# Design review: a nanobody against a Flavobacterium G domain-containing protein

The target was a G domain-containing protein from Flavobacterium, possibly a single domain of the full protein. Its site comprised two helical segments and a loop, with aspartates interspersed among hydrophobic side chains.

Target sequence: MRLAILIIGVQNSGKTSTIKKLINQYGDGVGKIMRSSWRNIYMDLRFKSLRLTAYCIPASPTEKNLDLVDRFIDWDNLPQTIILAEQLNGNKYANTISFLTSNGYHIISYNLSNSIGTGIWDRFDSVSERIKLNGRADEILDDIKKYINSNGVI

Starting nanobody sequence: QVQLQESGGGLVQAGGSLRLSCAASGSIGIFQYMGWYRQAPGKQRELVAHSLLKQPNAYADSVKGRFTISRDNAKNTVYLQMNSLKPEDTAVYYCNARTKVSEDYVDEYWGQGTQVTVSS

Nothing here was measured: the structures were predicted, and every binding outcome was inferred from them. Numbering runs sequentially along each chain and follows no antibody scheme.

The site spanned most of target K64 to L78, together with S98 to N103. The nanobody's CDR3 faced target D67 to D74, its CDR1 met V69 and I73, and its CDR2 reached from the I73 to L78 loop across to F99 and S102. A script chose the swaps. Each variant was built on and compared with the baseline, the best design at that point.

## The target's acidic patch and neighbouring loop

Variant 1 put two swaps into the binder, Q to S at position 55 and R to N at position 98, and predicted affinity fell sharply. In CDR2, Q55 had hydrogen-bonded to the backbone of target W75, D76 and L78 while resting against N77 and L78. In CDR3, R98 had formed salt bridges with target D67 and D70. The variant could not be placed reliably on the target. Both replacements were shorter and one removed a charge, but their effects could not be separated.

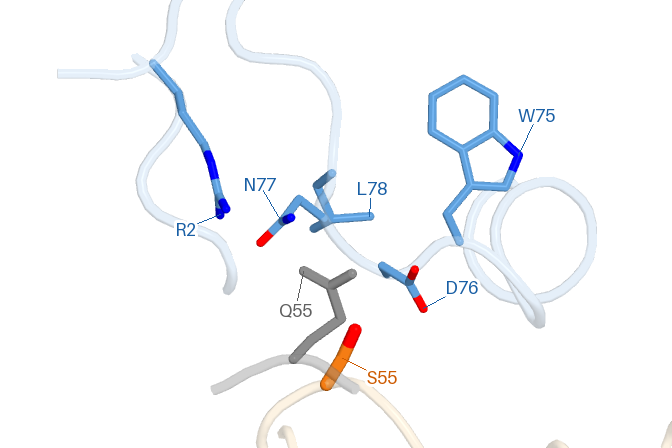
Q to S at binder position 55, with the old side chain in gray, the new one in orange, and target residues including W75, D76, N77 and L78 in blue. In every panel, a dashed line is a polar contact in that particular model; only those that persist from model to model count as bonds in the text.

For variant 2, R to G at position 98, the predicted verdict on binding was strongly unfavorable. Glycine had no side chain to replace the salt bridges to target D67 and D70, and no dependable binding mode emerged. Losing this arginine was enough by itself, although added backbone flexibility may have contributed.

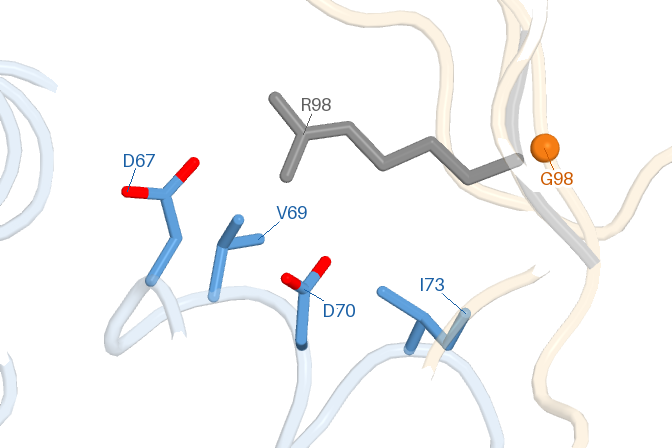
R to G at binder position 98, beside target D67, V69, D70 and I73.

Variant 3, R to D at position 98, was expected to weaken the complex greatly. The model again found no trustworthy arrangement. A carboxylate in place of arginine would probably repel target D67 and D70, besides forfeiting both salt bridges. The starting design remained the baseline.

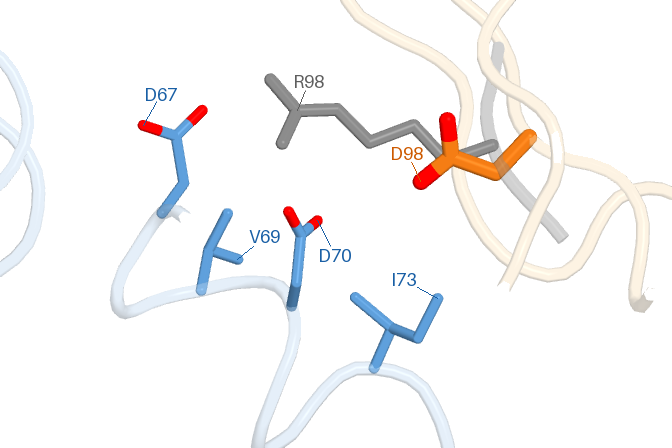
R to D at binder position 98, with target D67, V69, D70 and I73.

## Around target D70, I73 and S102

With A to V at position 58 and V to N at position 106 in variant 4, predicted affinity fell. Binder A58 had rested against target S102, whereas V58 made no stable contact. Binder V106 had leaned on target D70; N106 hydrogen-bonded to its side chain and backbone and touched I73.

Binder Q55 gained a hydrogen bond to the target F72 backbone but left N77, while binder H50 lost target F99 and binder Y59 lost its backbone hydrogen bond to S102. The new hydrogen bonds apparently did not compensate for loosening CDR2 from that helix, though neither swap was tested alone.

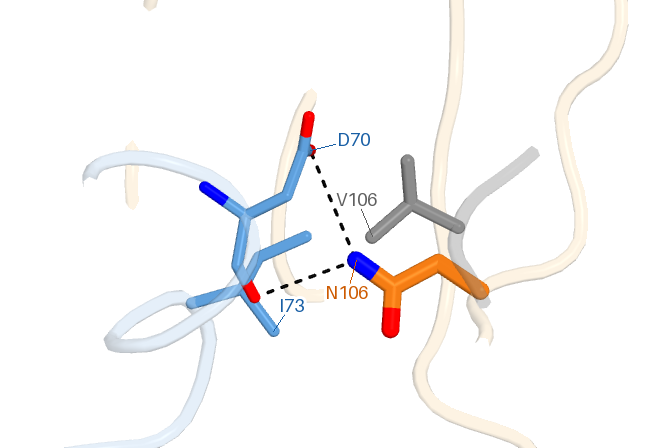
V to N at binder position 106, near target D70 and I73.

For variant 5, L to D at position 52 with K to L at position 100, the computed verdict was heavily unfavorable. Both original residues had contacted target I73. Binder K100 had also packed against target D74, formed a salt bridge with it and hydrogen-bonded to the R71 backbone. No reliable complex was obtained. A charge beside hydrophobic I73, the loss of lysine's amino group, or both could have been responsible.

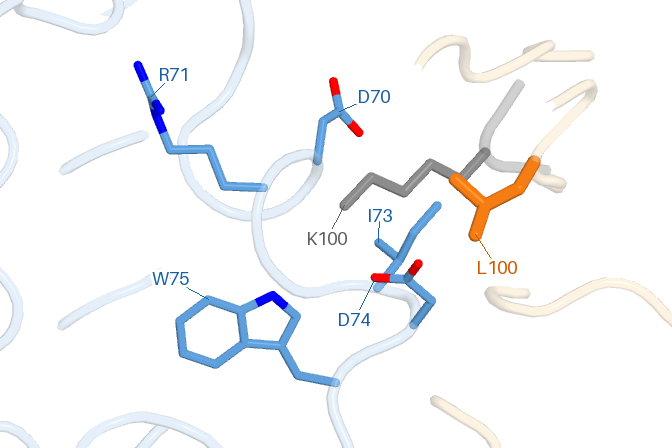
K to L at binder position 100, with target D70, R71, I73, D74 and W75.

Variant 6, E to Q at position 108, was expected to strengthen the complex. E108, in CDR3, had held a negative charge close to target D67. Glutamine, similar in size but neutral, only grazed D67 and D70, while binder V106 gained contact with target I73. The benefit most likely came from relieving repulsion. Q108 was carried forward into the new baseline.

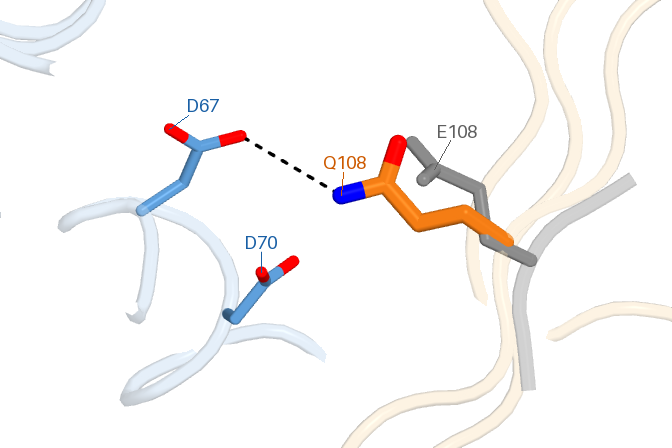
E to Q at binder position 108, beside target D67 and D70.

## The target loop from I73 to L78

When variant 7 introduced Q to L at position 32, predicted affinity held about level. In the baseline, this CDR1 glutamine lay against target I73. Leucine kept that contact and added D74, but a hydrocarbon side chain probably gained little from touching an aspartate. The swap was not kept.

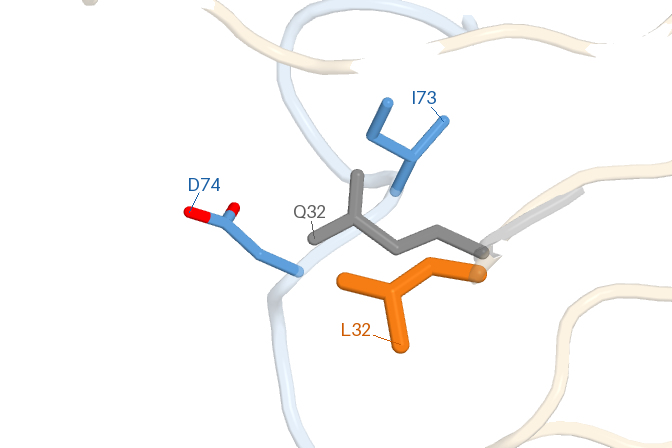
Q to L at binder position 32, next to target I73 and D74.

For variant 8, Q to I at position 55, the modelled verdict on binding was favorable. Isoleucine gave up glutamine's hydrogen bonds to the backbone of target W75, D76 and L78, and packed against W75, N77 and L78. Polar groups must shed water to form interface hydrogen bonds, so nonpolar contact may have been the better bargain beside tryptophan and leucine. I55 joined Q108 in the baseline.

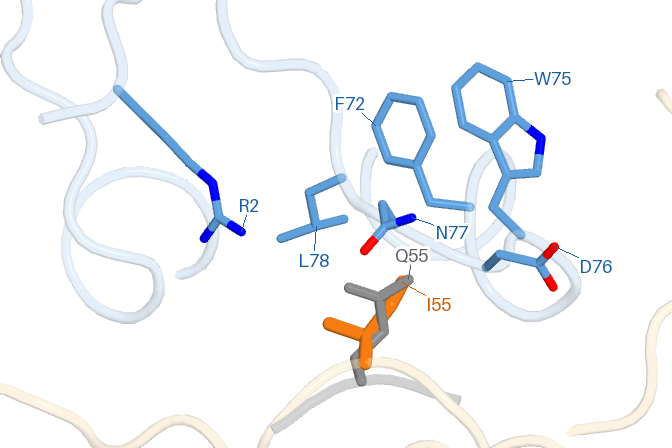
Q to I at binder position 55, among target residues including F72, W75, D76, N77 and L78.

## Target V69 and the flanks of the site

Once variant 9 brought in L to P at position 52 and D to Y at position 104, predicted affinity dropped. Binder L52 had packed against target I73, whereas proline only brushed V69. In CDR3, D104 had formed a salt bridge with target K64, whereas tyrosine merely skimmed R35, S36, L66 and R71.

Binder I55 shifted from target W75 to F72, and binder V106 left I73, while binder H50 and R98 gained packing on V69 and D70 respectively. Trading firm contacts for glancing ones plausibly explained the decline, but either swap could have caused it.

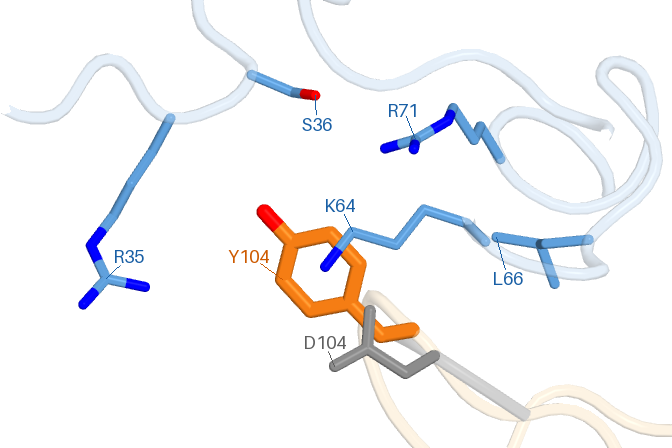
D to Y at binder position 104, with target R35, S36, K64, L66 and R71.

Variant 10, Y to P at position 33, was predicted to weaken the complex severely. The CDR1 tyrosine had covered target V69 and I73, and with proline the binder found no convincing placement. Proline probably could not span that hydrophobic pair and may also have distorted the backbone.

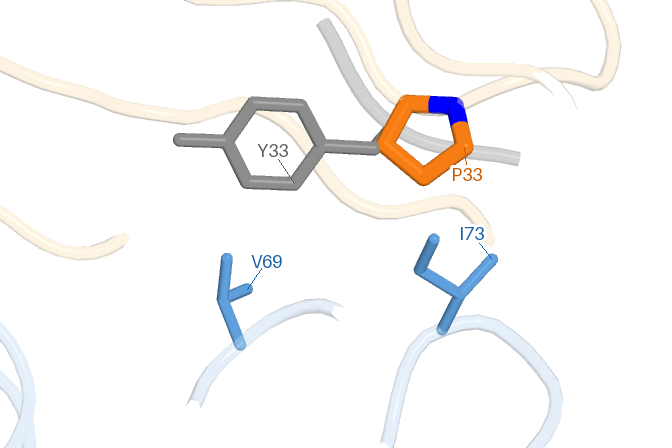
Y to P at binder position 33, beside target V69 and I73.

For variant 11, A to I at position 58 with D to N at position 104, the predicted verdict was unfavorable. Binder I58 kept alanine's contact with target S102 and added F99. Binder N104 exchanged the salt bridge to target K64 for a hydrogen bond to R71. As in variant 4, binder H50 lost F99 and binder Y59 lost its backbone bond to S102, suggesting that bulk at position 58 displaced its neighbours.

Binder H50, I55 and R98 gained packing on target V69, F72 and D70 respectively, and binder V106 left I73. Crowding and the missing salt bridge both remained possible causes.

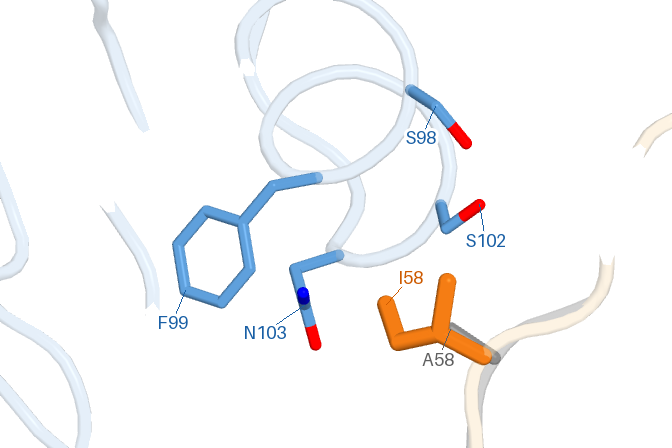
A to I at binder position 58, with target S98, F99, S102 and N103.

Variant 12, Y to L at position 33 with Y to D at position 59, was expected to leave the strength of the complex about unchanged. Leucine still reached target V69 and I73, suggesting that an aromatic ring was dispensable. Binder D59 kept the hydrogen bond to target S102, which came from the binder's backbone and did not need tyrosine. Binder K100 lost its bond to the target R71 backbone, and binder V106 lost I73. Neither swap was kept.

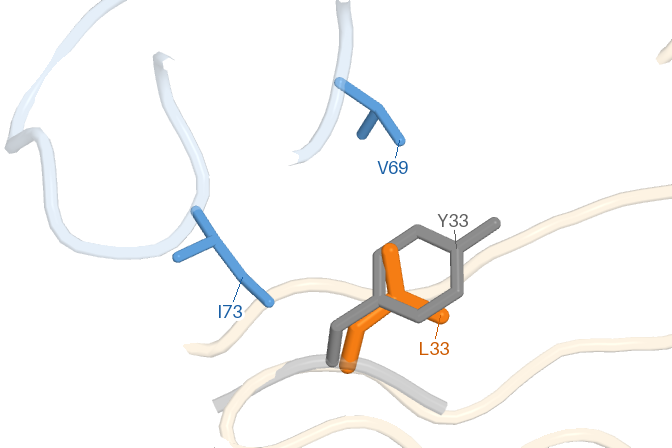
Y to L at binder position 33, near target V69 and I73.

## Where the CDRs meet at target I73

When variant 13 combined Q to R at position 32 with R to I at position 98, predicted affinity fell steeply. Binder Q32 had touched target I73, and R98 had paired with D67 and D70; the variant gave no credible binding geometry. This matched every other replacement of R98. An arginine in CDR1 did not rescue the loss, and its own effect remained unknown.

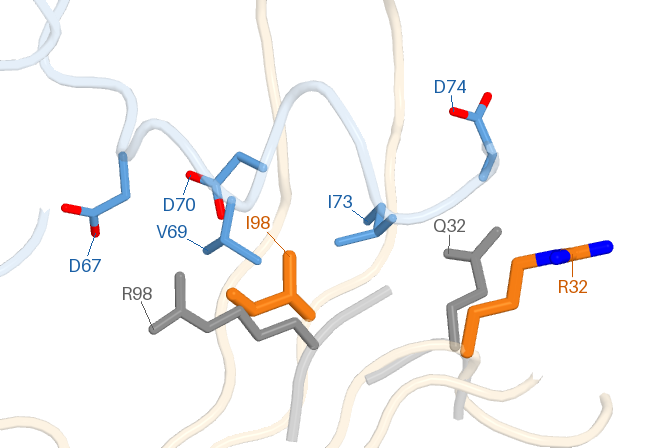
R to I at binder position 98 and Q to R at position 32, with target D67, V69, D70, I73 and D74.

For variant 14, L to I at position 52 with Y to S at position 105, the computed verdict was favorable. Binder I52 packed against target I73 as leucine had, and S105, in CDR3, only grazed target L66, as tyrosine had. Binder K100 gained a hydrogen bond to the target D70 backbone, while binder I55 lost W75 and binder V106 lost I73. A subtle reseating may have helped, but the contacts did not clearly explain the gain or assign it to one swap. Both entered the baseline.

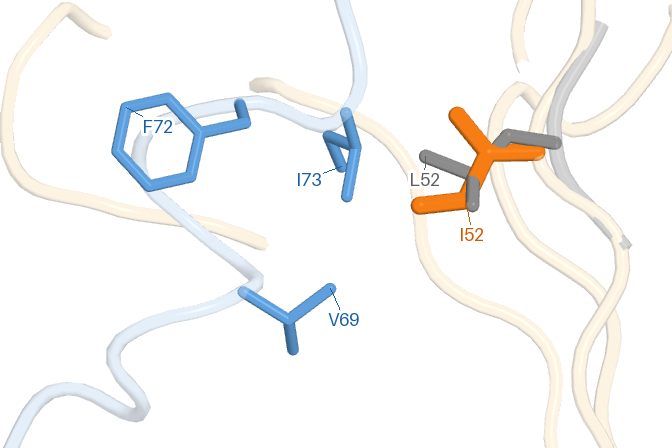
L to I at binder position 52, beside target V69, F72 and I73.

Variant 15, Y to V at position 33, was expected to weaken the complex greatly. Valine kept target I73 but lost V69. Binder R98 also lost its salt bridge to target D67, and binder I55 and A58 left N77 and S102. New contacts appeared: binder I55 with target F72, V106 with L66, and a salt bridge from D104 to R71. Since leucine had been tolerated here, valine was probably too short to bridge V69 and I73, letting the interface shift. Y33 stayed.

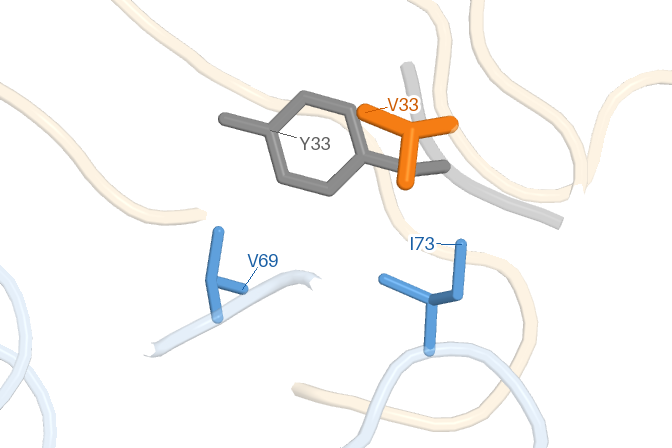
Y to V at binder position 33, with target V69 and I73.

## The interface as a whole

The best design was variant 14, with a confidently modelled interface and predicted binding far better than the start. It carried L to I at position 52, Q to I at position 55, Y to S at position 105 and E to Q at position 108.

Final sequence: QVQLQESGGGLVQAGGSLRLSCAASGSIGIFQYMGWYRQAPGKQRELVAHSILKIPNAYADSVKGRFTISRDNAKNTVYLQMNSLKPEDTAVYYCNARTKVSEDSVDQYWGQGTQVTVSS

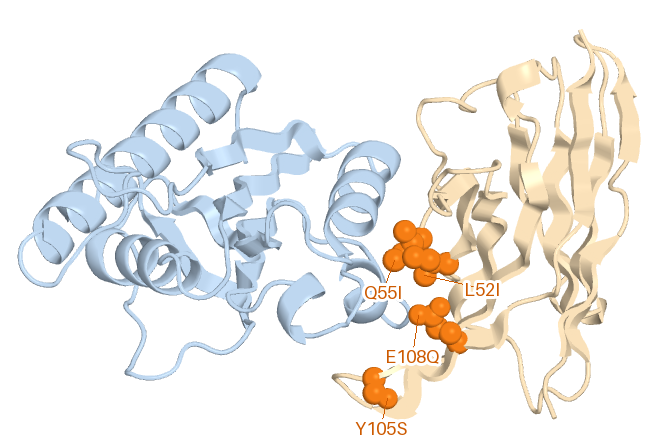
The whole final complex, with the target in pale blue, the binder in pale orange, and side chains that differ from the start as orange spheres.

The predictions favored positive charge facing the target's aspartates. The clearest case was binder R98, paired with target D67 and D70. Binder K100 paired with D74 and binder K54 with D76, though neither was tested alone. At binder position 108, near D67, neutral glutamine was preferred to glutamate.

They also favored hydrophobic cover: tyrosine or leucine at binder position 33 to reach both target V69 and I73, isoleucine or leucine at 52 against I73, and isoleucine at 55 against N77 and L78. Binder H50 and a small A58 met target F99 and S102, while binder Q32 and V106 rested on I73 and D70.

The predictions argued most strongly against replacing binder R98 or putting valine or proline at position 33. On the less certain evidence of paired swaps, they also disfavored enlarging A58, putting aspartate or proline at 52, and replacing K100 or D104, although the D104 salt bridge was not among the final design's contacts.